Student: What chemical problem does this site on bacterial ribosome-recycling factor pose?

Tutor: Its helices and loops mix greasy side chains with charges of both signs, so a binder must cover nonpolar surface while accommodating the charges beside it. All structures and outcomes here are computed, not measured.

Student: The target reads: MSHPALTEMQAKMKKALDYTLHEFSSIHTGKASPVMVESVMVEAYGSMQQLKACAAITTPDARLIQIQPWDKGITQAIVKAIQMANLGLNPTVDGANVRIPLPELSRERRQDFVKVANRMAEEGRVHIRNVRRDTMDALKKAQKDGKISEDELKRYEKEAQTATDKTIKDIGDHLAKKEKELLNV

The starting minibinder reads: SEKLKELMLKAWLAFIEADKADEAVKKSGGSKGDKKKAEEASENKVSAIMEYIRYKNEEEAKQ

Predicted starting complex, target first:
Amino acid sequence: MSHPALTEMQAKMKKALDYTLHEFSSIHTGKASPVMVESVMVEAYGSMQQLKACAAITTPDARLIQIQPWDKGITQAIVKAIQMANLGLNPTVDGANVRIPLPELSRERRQDFVKVANRMAEEGRVHIRNVRRDTMDALKKAQKDGKISEDELKRYEKEAQTATDKTIKDIGDHLAKKEKELLNV
Amino acid sequence: SEKLKELMLKAWLAFIEADKADEAVKKSGGSKGDKKKAEEASENKVSAIMEYIRYKNEEEAKQ
Repeated sequence: MSHPALTEMQAKMKKALDYTLHEFSSIHTGKASPVMVESVMVEAYGSMQQLKACAAITTPDARLIQIQPWDKGITQAIVKAIQMANLGLNPTVDGANVRIPLPELSRERRQDFVKVANRMAEEGRVHIRNVRRDTMDALKKAQKDGKISEDELKRYEKEAQTATDKTIKDIGDHLAKKEKELLNV
Repeated sequence: SEKLKELMLKAWLAFIEADKADEAVKKSGGSKGDKKKAEEASENKVSAIMEYIRYKNEEEAKQ
């Protein structure tokens, strides 16, 4: 039967690991998404409206945002609104639609994201080590209070260190995979 | 959201500042002062990108 402090440690380490891996998955390779522009405010019909309220926003491929106004008459207002939002986007008009090409990520931008992933991984590893330290402190207190023997303390501390090493290795393995993904295009 | 737009702009400005700092290093032939500024600009850029990603993740979790 495992000690309650080790059970709590395992739950906290899993949560910290999952958080770090989710952050890795949140680093995009430049994929277009409607959320990039959907709340841009457009001056139309004498009022300010969100873009999503006056146009269909689609992503036909990973490098293109396409905006189809419900009313052709507001096409230029949409272009102006996107330019005025100062998001670094360069909208163009194609018939009744507004198209926003996204450039592929340069090697410099991919290297920036590698640095971000590494910083996220280091923060995750620090969190894992803090969980281990809290666990070790709880186990030492339990031994001091006479609730576990010195031999049990040594066994539990080894279990805590083993779980720590495994979790840190898991972070490192996923980081290496993310680095390959970001740099191989 | 206005906060997401603000964070995106902050990250964009950090990219611009890092490019400026990198150019200063090239012009000075790699002076110590310019290299220090470029390192700081790179750290600011990484921090701004992380802040944007974390805020976006938090907003998506609310939905």

Up, down or flat: what is predicted for binding with S to N at position 42, V to A at 46 and R to K at 54?

Tutor: Down. In the binder's second helix, S42 hydrogen-bonds to target K115, V46 rests against target K115, V116 and R119, and R54 forms salt bridges with target E23 and E123. The variant has no reliable pose, and the blame cannot be divided.

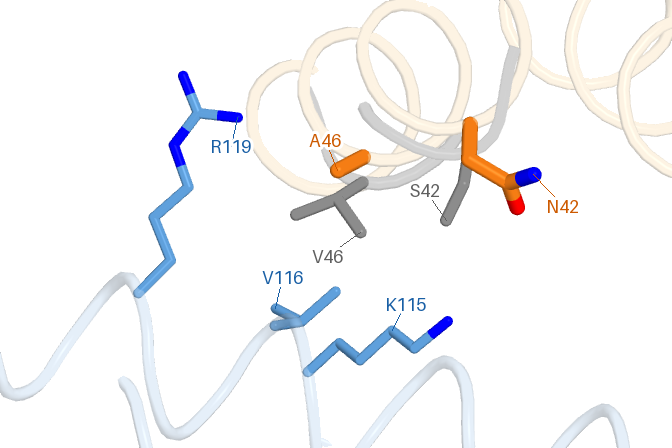
V to A at 46 and S to N at 42 on the earlier pose, near K115, V116 and R119, with old side chains gray, new ones orange and target residues blue. Throughout, dashed lines are the polar contacts of just the one model drawn; the text counts only contacts that most of the models share.

Student: Is I to H at position 53 likely to strengthen binding?

Tutor: No, it is predicted to weaken it. Binder I53 lies against target M120, and with histidine no convincing pose emerges. A polar ring probably suits that greasy neighbor poorly.

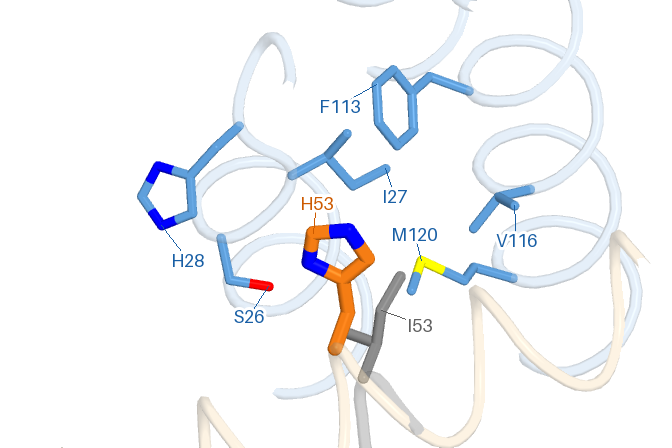
I to H at 53, near target S26, I27, F113 and M120.

Student: Could K to N at position 5, M to S at 50 and K to R at 56 weaken the interaction?

Tutor: Yes, the model expects so, and leaves the pose uncertain. Binder K5 has no steady contact and K56 only grazes the target, but M50 covers target V116, R119 and M120. Losing that cover to a small polar serine is a plausible cause, though not isolated.

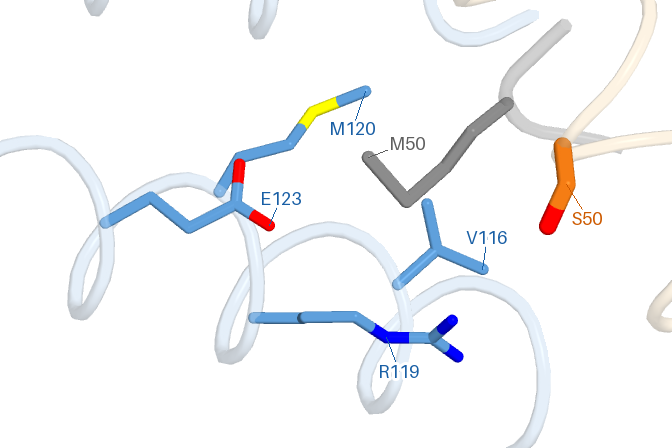
M to S at 50, near target V116, R119 and M120.

Student: Do F to H at position 15, E to K at 43 and R to M at 54 bring an affinity gain?

Tutor: No, predicted affinity falls, with no dependable pose. Binder F15, in the first helix, leans on target R109, while E43 pairs with target R119 and R54 with target E23 and E123. Reversing one charge and erasing another may well hurt.

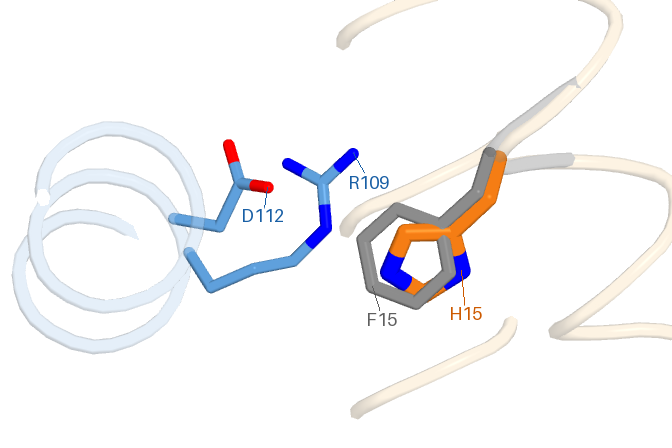
F to H at 15 on the earlier pose, near target R109 and D112.

Student: With M to E at position 8 and D to T at 22, does it bind less well than the running best?

Tutor: No, about as well in the model. Position 8 trades packing on target L87 for a hydrogen bond to target S33, and position 22 has no steady contact either way. Binder W12 gains contact with target M36 and L89, yet the starting design stays ahead.

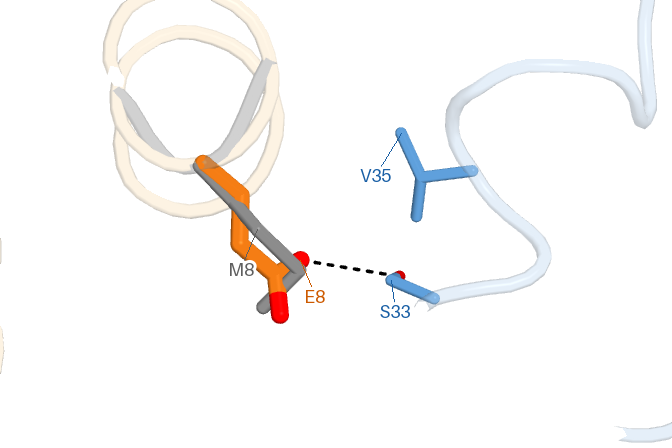
M to E at 8, with the old binder laid onto the new pose, near target S33 and V35.

Student: I'm tempted to drop V to A at position 46, on its own. Would I miss a better binder?

Tutor: No, predicted binding declines, and the pose becomes uncertain. Alanine has less bulk to lay against target K115, V116 and R119, which this design apparently needs.

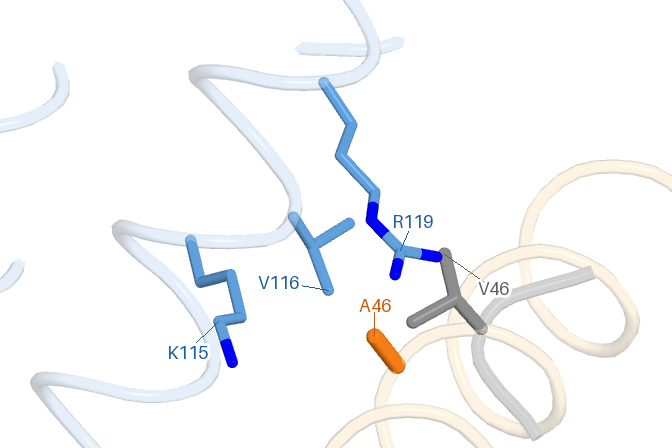
V to A at 46, near target K115, V116 and R119.

Student: Which way does the prediction go for F to Y at position 15, S to L at 47 and M to W at 50?

Tutor: Down, without a trustworthy pose. Leucine cannot keep binder S47's hydrogen bond to target R119, tyrosine adds a hydroxyl near target R109, and tryptophan may crowd target V116 and M120. Any could be responsible.

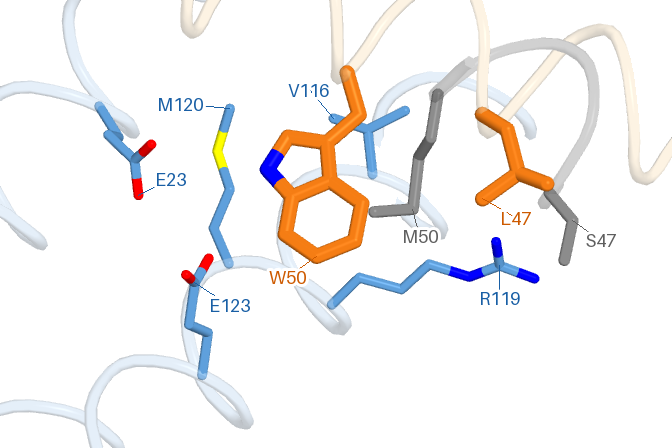
M to W at 50 and S to L at 47, near target V116, R119 and M120.

Student: Are M to W at position 8, F to M at 15 and I to V at 49 likely to strengthen binding?

Tutor: Yes, predicted binding improves greatly, making this the running best. The pose shifts: binder W8 lies on target V35 and M36 instead of L87, and binder K5 gains a salt bridge to target E38. Binder M15 still meets target R109, and V49 still meets target F113 and V116. The three changes share the credit.

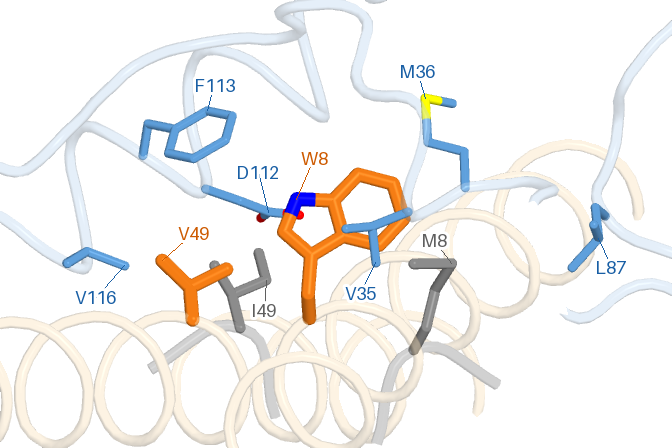
I to V at 49 and M to W at 8, near target V35, M36, F113 and V116.

Student: Could W to M at position 8, M to F at 15 and S to D at 31 weaken the interaction?

Tutor: Yes, severely, by prediction, and no credible pose remains. Two changes undo residues that touch target V35, M36 and R109, hinting that at least one matters. Binder S31, in a loop, has no steady contact, but its change may contribute.

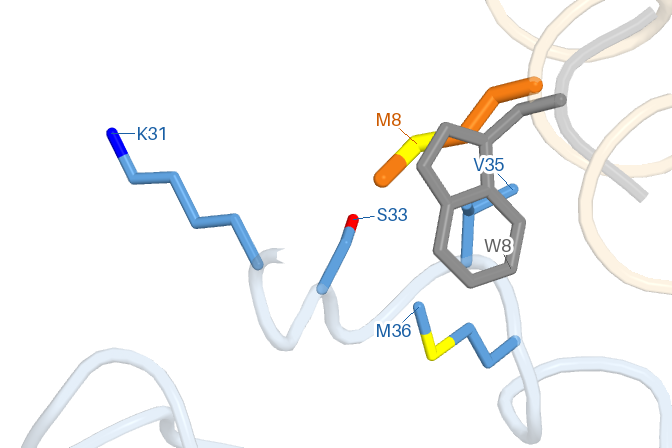
W to M at 8, near target S33, V35 and M36.

Student: Is K to H at position 45 a gain-of-affinity substitution?

Tutor: Yes, predicted affinity rises sharply, and it is carried forward. Binder K45 packs against target R109, D112 and F113, putting its positive charge beside the arginine's. Histidine hydrogen-bonds to D112 and still packs on D112 and F113. Being mostly neutral, it probably relieves the repulsion. Binder D19 also gains a hydrogen bond to target S106.

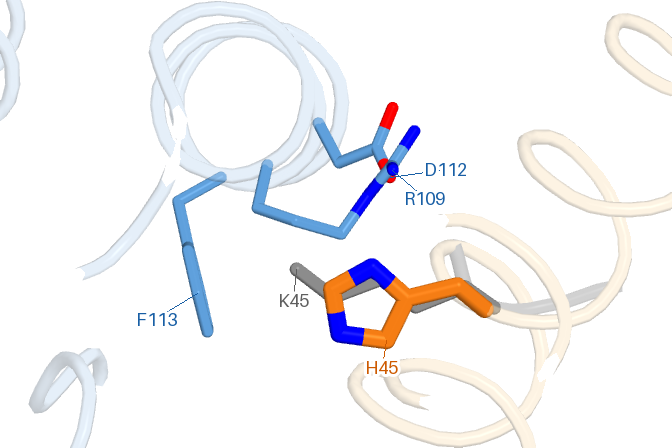
K to H at 45, near target R109, D112 and F113.

Student: With D to Y at position 19, E to H at 43 and M to E at 50, does it bind less well than the running best?

Tutor: Yes, far less well in the model. Binder Y19 touches target P103 but gives up the bonds to target S106 and R109. H43 loses the salt bridge to target R119; E50 forms one, but leaves target M120. The new charge pair evidently does not offset the losses.

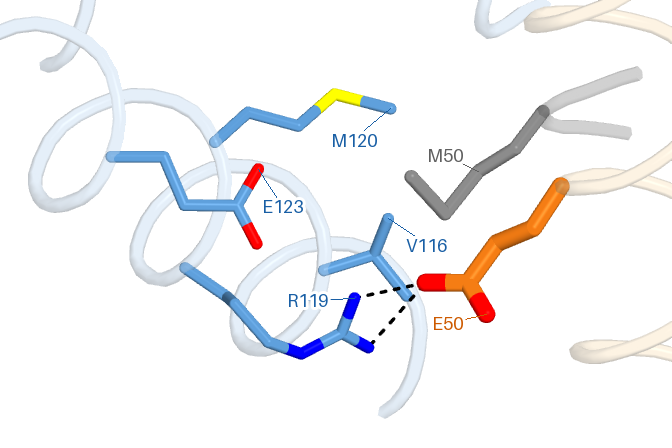
M to E at 50, near target V116, R119 and M120.

Student: Would skipping V to A at position 46 with V to Q at 49 cost me a better binder?

Tutor: No, predicted binding is about the same, so neither is kept. Both lose touch with target V116, and A46 also leaves target R119, while binder S42 gains a hydrogen bond to target K115. Alanine hurts the starting design, so its cost seems to depend on context.

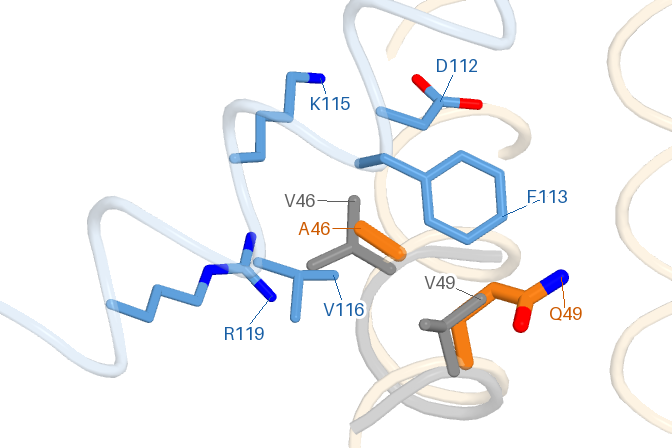
V to A at 46 and V to Q at 49, near target F113, K115 and V116.

Student: Up, down or flat for E to G at position 6?

Tutor: Flat, by prediction, so the running best stands. Neither residue makes steady contact with the target. Glycine can destabilize helices, but no cost shows here.

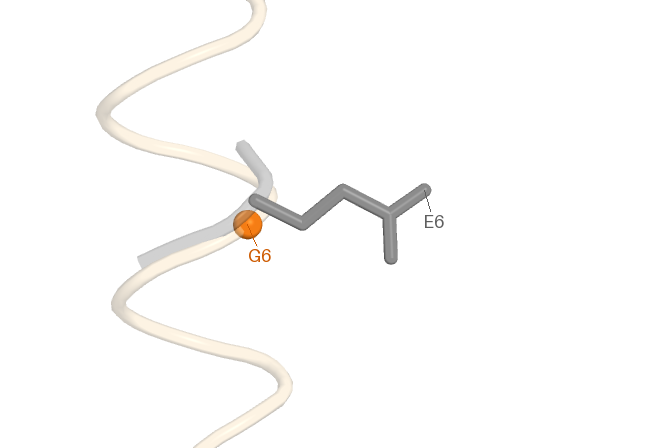
E to G at 6, with no target residue close enough to draw.

Student: Are W to E at position 8 and V to I at 49 likely to strengthen binding?

Tutor: Yes, the model favors the pair, and both are kept. Binder E8 gives up target M36 but hydrogen-bonds to target S33 and still touches V35. Binder I49 puts an extra carbon against the same target F113 and V116, perhaps filling the space better. Neither change is isolated.

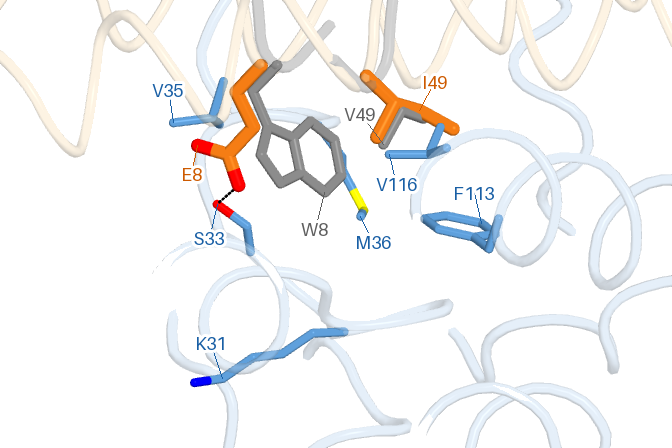
W to E at 8 and V to I at 49, near target S33, V35, F113 and V116.

Student: Could M to Q at position 15 and D to T at 22 weaken the interaction?

Tutor: Unlikely; predicted binding stays similar, and the running best holds. Binder Q15 keeps target R109 but loses target L105. T22 swaps a salt bridge to R109 for a hydrogen bond and removes a negative charge beside target E108. These effects may cancel.

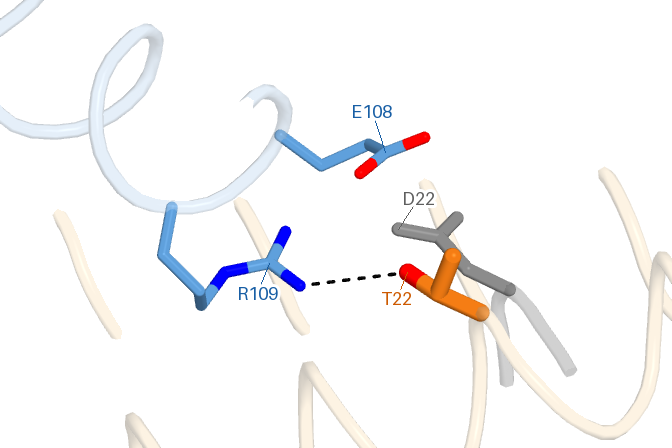
D to T at 22, near target E108 and R109.

Student: Do K to N at position 5, W to I at 12 and N to S at 57 raise affinity?

Tutor: No, predicted affinity drops. Binder N5 loses the salt bridge to target E38. I12 keeps target M36 but loses L89 and tryptophan's hydrogen bond to the target L87 backbone. S57 loses the hydrogen bond to target S26. Each loss could contribute.

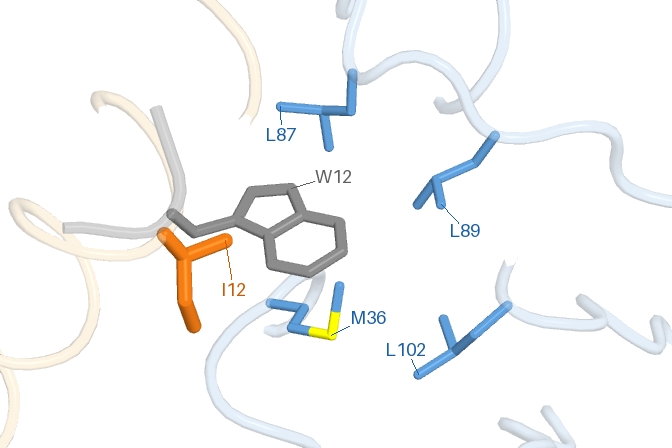
W to I at 12, near target M36, L87 and L89.

Student: Which design comes out best overall?

Tutor: The one from round 14, predicted to bind far better than the start, with a confident interface. Its net changes are M to E at 8, F to M at 15 and K to H at 45: SEKLKELELKAWLAMIEADKADEAVKKSGGSKGDKKKAEEASENHVSAIMEYIRYKNEEEAKQ

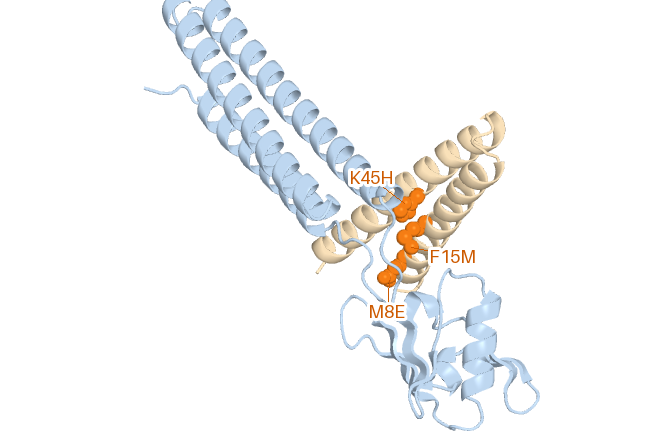
The final complex, target pale blue and binder pale orange, with side chains that differ from the start as orange spheres.

Student: So what does this target want?

Tutor: The predictions favor nonpolar side chains at binder positions 46, 49, 50 and 53, covering target F113, V116 and M120, though 46 and 49 can tolerate change. At 45 they favor histidine over lysine, the clearest single gain.

Around that core, the favored design puts acids at 19 and 43 against target R109 and R119, and bases at 5 and 54 against target E38, E23 and E123. It uses E8 and N57 for hydrogen bonds to target serines, and W12 and M15 for packing, although most of this evidence comes from combined changes.

The predictions discourage histidine at 53 and a positive charge at 45 beside target R109. Less certainly, they argue against replacing M50 or W12, or breaking the surrounding salt bridges.